# Mutating a nanobody against a bacterial VOC family protein

The target is a bacterial protein of the vicinal oxygen chelate (VOC) family.

Target sequence: MTLKHISAISLFVEDLPASRAFYCAVFGVPVVYEDDNCAVVQFEHLLVNLLKVANAADIVAPGAVAPRDAGSRFQLSIWVADVDAVCAHLRQRGVAFHGPLDRPWGLRTINFVDPAGHSWEVGQQLNGTATAEPVS

The binder is a 120-residue nanobody that starts as: DVQLVESGGGLVQPGGSLRLSCAASGFIISVLDMGWFRQAPGKEREFIGSITAVIGETFYAVSEKGRFTISRDNSKNTLYLQMNSLRPEDTAVYYCAAKNPHYSGGTSYWGQGTLVTVSS

The two are predicted to dock like this:
Amino acid sequence: MTLKHISAISLFVEDLPASRAFYCAVFGVPVVYEDDNCAVVQFEHLLVNLLKVANAADIVAPGAVAPRDAGSRFQLSIWVADVDAVCAHLRQRGVAFHGPLDRPWGLRTINFVDPAGHSWEVGQQLNGTATAEPVS
Amino acid sequence: DVQLVESGGGLVQPGGSLRLSCAASGFIISVLDMGWFRQAPGKEREFIGSITAVIGETFYAVSEKGRFTISRDNSKNTLYLQMNSLRPEDTAVYYCAAKNPHYSGGTSYWGQGTLVTVSS
Repeated sequence: MTLKHISAISLFVEDLPASRAFYCAVFGVPVVYEDDNCAVVQFEHLLVNLLKVANAADIVAPGAVAPRDAGSRFQLSIWVADVDAVCAHLRQRGVAFHGPLDRPWGLRTINFVDPAGHSWEVGQQLNGTATAEPVS
Repeated sequence: DVQLVESGGGLVQPGGSLRLSCAASGFIISVLDMGWFRQAPGKEREFIGSITAVIGETFYAVSEKGRFTISRDNSKNTLYLQMNSLRPEDTAVYYCAAKNPHYSGGTSYWGQGTLVTVSS
């Protein structure tokens, strides 16, 4: 038995059509299952289950589903070859983001939120030779 | 838009083998739990076995262990039931089923069934 492979992440959403459209448009991921209460999209190595908040209580029990304004307790990250290309992609789609920022150890990142408020980071490892350039 | 269409049923002699197919549409077959059930005339529907979403772990009813094998072919979006050493008591309508495991109370989907008759 191994517990080292995450197969799926469920993200709770208030507006399923908006979240579905966002994931298809921004990430280019296909919908591999959907019904009235969820849309499951396929990332390369895991599924993201966009699930209406109304259907989430039983799967998080005995815990509780947080309100939308409770703040972030997790962030999803994607590493890419060219984060500036991602910035252009997001701008073309009207998606607001913070950054890009060059971190002290050679990571160039942006952050944004999806329609339900889930935090995303996209990062580029700058060739192992850190060049700390200010970016705005 | 989820549909399951079984095929491959028919008449087979005792001791023979048969492979049933279930063509899935409206979803990628590895995203739902899938299973095979059967119903003989006048009897309740009986679980044969299942294959889990994503990981693809198989489980079989105790009585069917060793004779039946469930597999899926993701490139053809198709579930299979390989049945060996068939007996007259295996005569039934065989159903493909899928269940959404992504939230509690997720929808179950059923095919129309395919008849398997085992007789000499």

The site lies mostly on the target's β-strands, which present V32, Y33, D35, C38, V40, L47, N49 and L51. It extends to a loop carrying N37 and to helical residues including N55 and D58. Numbering is sequential along each chain, with no antibody scheme applied.

Every structure and binding effect here is computed, and none is measured. Each design adds one mutation to the parent, meaning the best design so far.

## N100L

If N100L is tested, it should come out behind the parent. The binder's N100, in CDR3, rests against target Y33 and hydrogen bonds to D35. Leucine is similar in size, but its side chain cannot make that bond. This is the likely cost, though the variant cannot be placed reliably on the target.

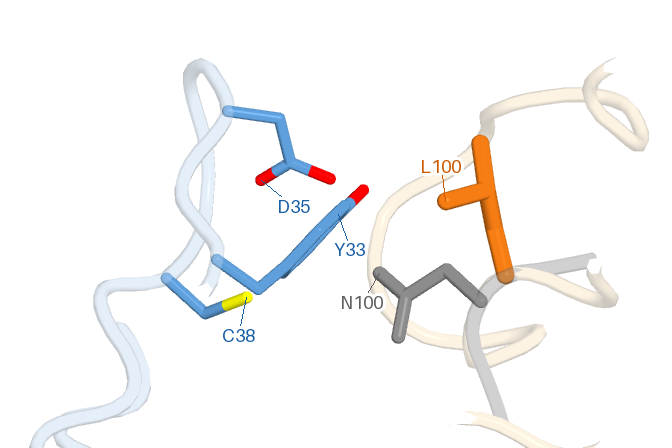
N100L beside target Y33, D35 and C38, with the old side chain gray, the new one orange and target residues blue. Each close-up shows one of several predicted models, with close polar atoms joined by dashes; the text counts only contacts that most of the models share.

## S104P

With S104P present, the binder's hold on the target is predicted to stay about the same. S104 in CDR3 sits against target D58. Proline removes the hydroxyl and restricts the backbone, and its contacts are uncertain. The tie suggests that the hydroxyl is not essential, but the parent keeps its serine.

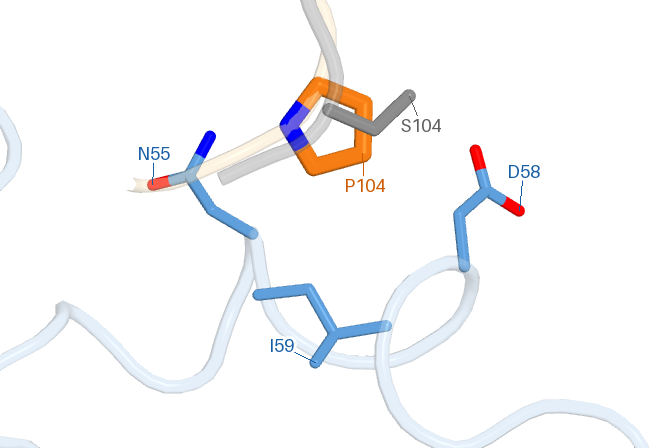
S104P with target N55, D58 and I59.

## F27G

F27G is worth a look, because it impairs predicted binding. The ring of F27 in CDR1 lies against target Y33. No dependable pose emerges for the variant, but glycine plausibly gives up that aromatic contact and makes the loop floppier.

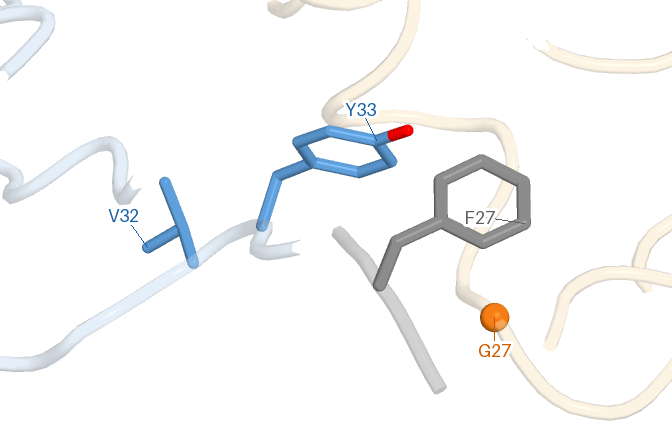
F27G with target V32 and Y33.

## A53G

Predicted affinity for the A53G variant goes down. A53 in CDR2 has no consistent contact with the target, and the variant's placement is unclear, so contacts don't explain the result. Glycine may make the loop's shape less stable.

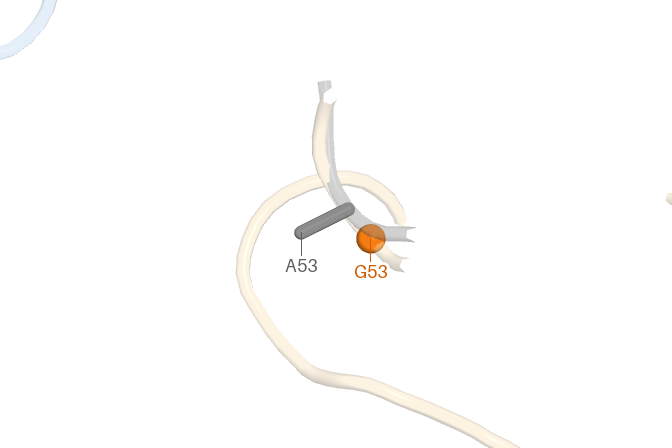
A53G, with no target residue near enough to draw.

## I28T

A quick pass on I28T: it seems to help modelled binding. In CDR1, both the old and new residues touch target V32 and share a backbone-to-backbone hydrogen bond with it, so the contacts leave the gain unexplained. Threonine keeps isoleucine's β-branching, which favors an extended backbone, and its smaller, more polar side chain may suit the surroundings better. T28 is carried forward.

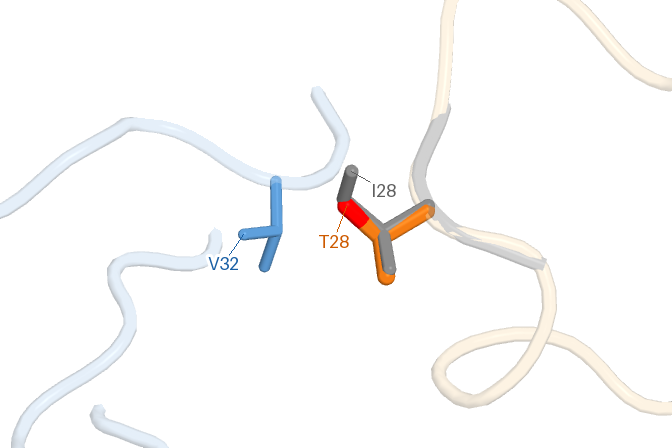
I28T next to target V32.

## N100M

Let's talk about N100M, which is predicted to hurt binding badly. In the current parent, the binder's N100 hydrogen bonds to both Y33 and D35 of the target while leaning on Y33. Methionine's position is unresolved, but like leucine it lacks the amide. The two results suggest that this spot needs hydrogen bonding that hydrophobic bulk cannot replace.

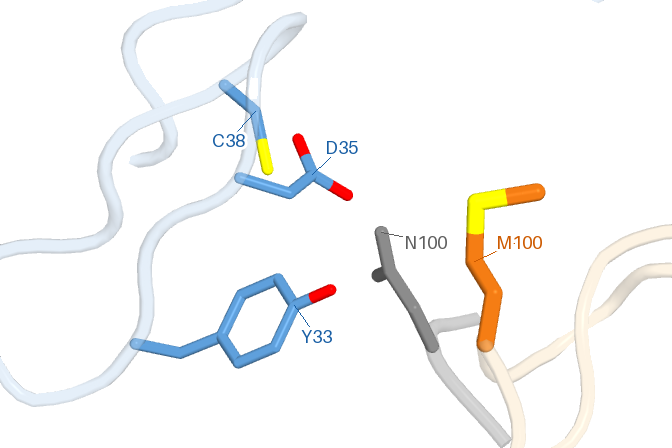
N100M laid onto the parent's pose, with target Y33, D35 and C38.

## Y103I

If Y103I is tested, it is expected to finish far behind the parent. Y103 in CDR3 hydrogen bonds to target D35 and N37, and nestles against both as well as C38, L51 and N55. Tyrosine suits this mixed patch by pairing a broad ring with a polar tip. The variant has no trustworthy pose, but isoleucine offers neither feature, which probably explains the drop.

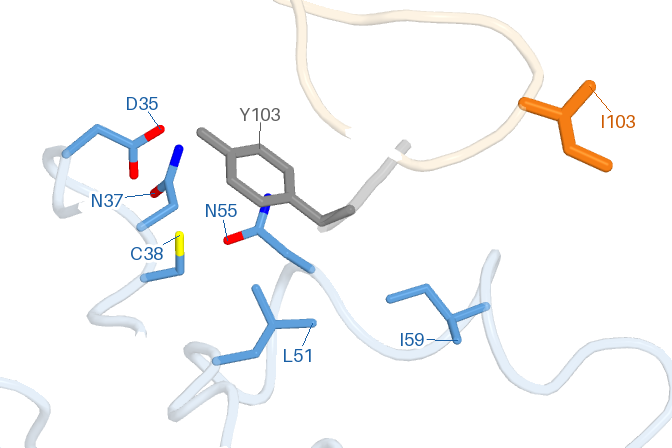
Y103I laid onto the parent's pose, with target D35, N37, C38, L51 and N55.

## Y103N

With Y103N in place, the binder's modelled hold loosens. Asparagine can form hydrogen bonds, but it is probably too short to reach target D35 and N37 as tyrosine does while also covering C38 and L51. Where it settles is uncertain. Polarity alone appears insufficient, and Y103 stays.

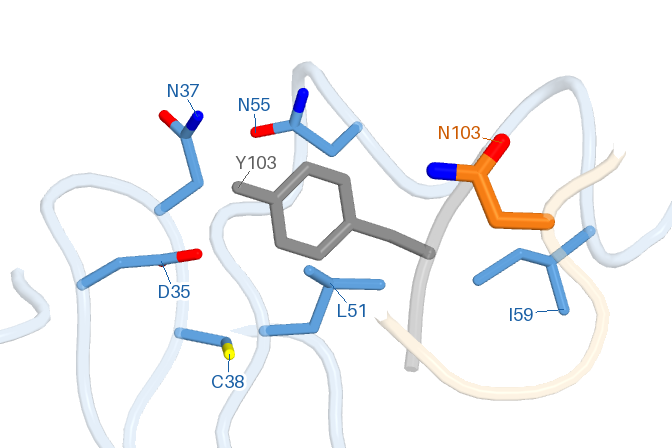
Y103N overlaid on the parent's pose, with target D35, N37, C38, L51 and N55.

## T107K

T107K deserves a look, because it greatly improves predicted binding. T107 in CDR3 only grazes target D35, whereas the longer lysine lies against it. Target E34, D35 and D36 form an acidic stretch, so charge attraction is a reasonable explanation, although no specific salt bridge is established. K107 joins T28 in the parent.

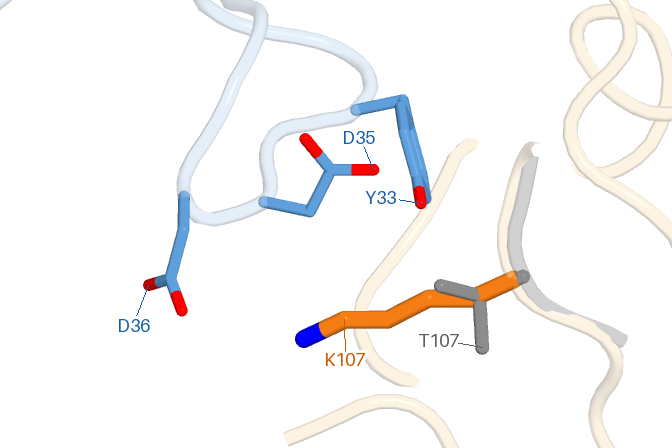
T107K with target Y33, D35 and D36.

## V31A

Predicted affinity falls for the V31A variant. In the parent, V31 of CDR1 touches target V32 and L47. Alanine keeps the V32 contact but no longer reaches L47, suggesting that valine's extra bulk helps cover this hydrophobic patch.

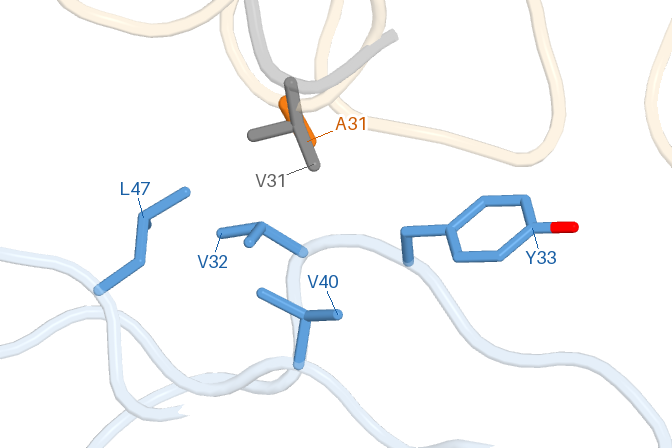
V31A with target V32, Y33, V40 and L47.

## H102L

A quick pass on H102L: it appears to hurt computed binding. H102 in CDR3 sits against target V40 and N49, with a backbone hydrogen bond to N49. Leucine keeps both interactions with N49 but loses V40, while the binder's V31 picks up a contact with target Y33. That addition does not appear to compensate, and a flat ring may fit here better than a branched chain.

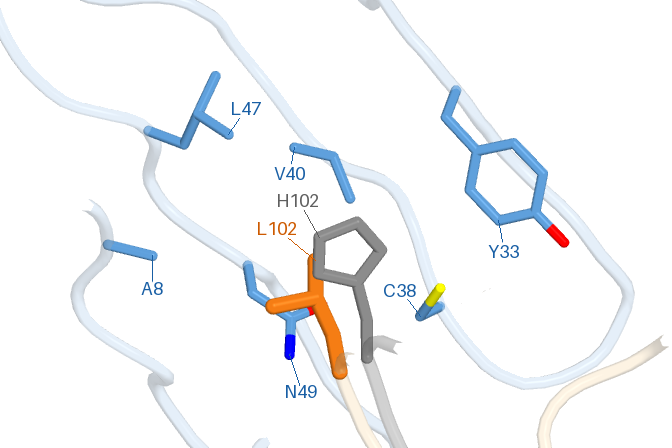
H102L with target Y33, V40, L47 and N49.

## I55F

Let's turn to I55F, which is predicted to weaken binding. I55 in CDR2 just brushes target S7, while phenylalanine rests on target H5 instead. The contacts alone don't account for the loss, though the larger ring may be awkward to accommodate. A new contact does not guarantee a better design.

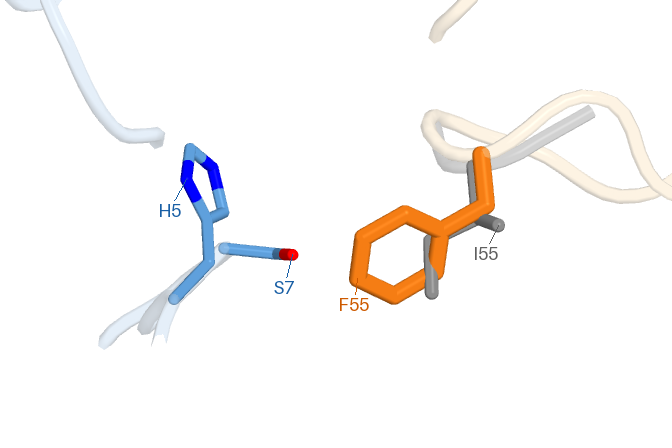
I55F with target H5 and S7.

## T28E

If T28E is tested, it is predicted to land far behind the parent. The binder's T28 touches target V32 and pairs with its backbone, while the glutamate variant cannot be positioned with confidence. Unlike threonine and isoleucine, glutamate lacks β-branching. It also brings a negative charge toward a hydrophobic residue on an already acidic segment, and either feature could disturb the pairing.

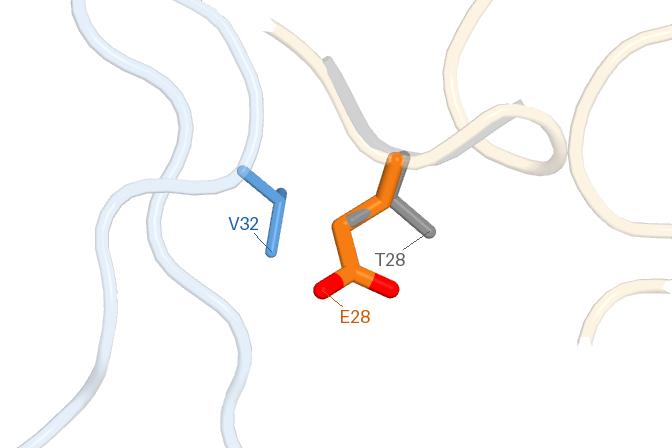
T28E next to target V32.

## H102F

Provided H102F is present, the binder's hold is expected to tighten. Phenylalanine keeps histidine's contacts with target V40 and N49, including the backbone hydrogen bond, and adds Y33 and L47. A larger, nonpolar ring seems to fill this surface more completely. Since leucine does worse than histidine, shape probably matters alongside hydrophobicity. F102 is carried forward.

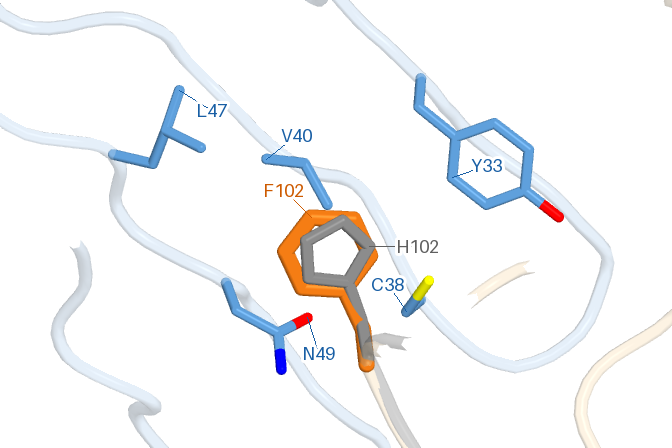
H102F with target Y33, V40, L47 and N49.

## F102E

F102E merits a look, because it sharply impairs predicted binding. It removes the binder ring that covers target Y33, V40, L47 and N49. The new contacts are unknown, but burying a carboxylate on this largely nonpolar surface would probably be costly. The parent keeps F102.

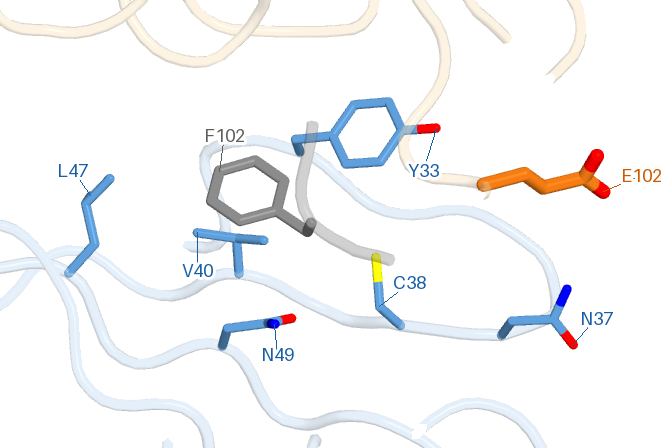
F102E laid onto the parent's pose, with target Y33, V40, L47 and N49.

## The final design

The best design overall combines I28T, T107K and H102F. Its predicted binding is far better than that of the starting nanobody, and its interface is modelled with confidence.

Final sequence: DVQLVESGGGLVQPGGSLRLSCAASGFTISVLDMGWFRQAPGKEREFIGSITAVIGETFYAVSEKGRFTISRDNSKNTLYLQMNSLRPEDTAVYYCAAKNPFYSGGKSYWGQGTLVTVSS

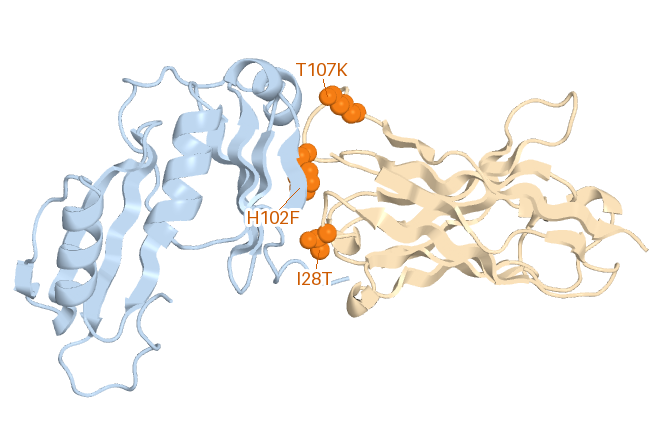
The final complex, with the target pale blue, the binder pale orange and the side chains changed by I28T, T107K and H102F as orange spheres.

## What this target wants from a binder

The predictions favor a CDR3 that matches both the nonpolar and the acidic parts of the site. Binder position 102 does best with a nonpolar aromatic ring over target V40 and L47. Around target D35, the preferred binder residues are asparagine at 100 for hydrogen bonding, tyrosine at 103 for its ring and hydroxyl, and lysine at 107, probably for its reach and charge.

In CDR1, they favor an aromatic ring at 27 against target Y33, which binder V2, L32 and Y109 also touch, although those three are untested. Position 28 does best with a small, β-branched threonine pairing with target V32, and position 31 prefers valine's bulk to alanine.

The predictions argue against glutamate at binder positions 28 and 102, hydrophobic replacements at 100, and removing the rings at 27, 102 or 103. CDR2 makes little contact, yet glycine at 53 and phenylalanine at 55 are both disfavored. Position 104 accepts proline, with no predicted gain.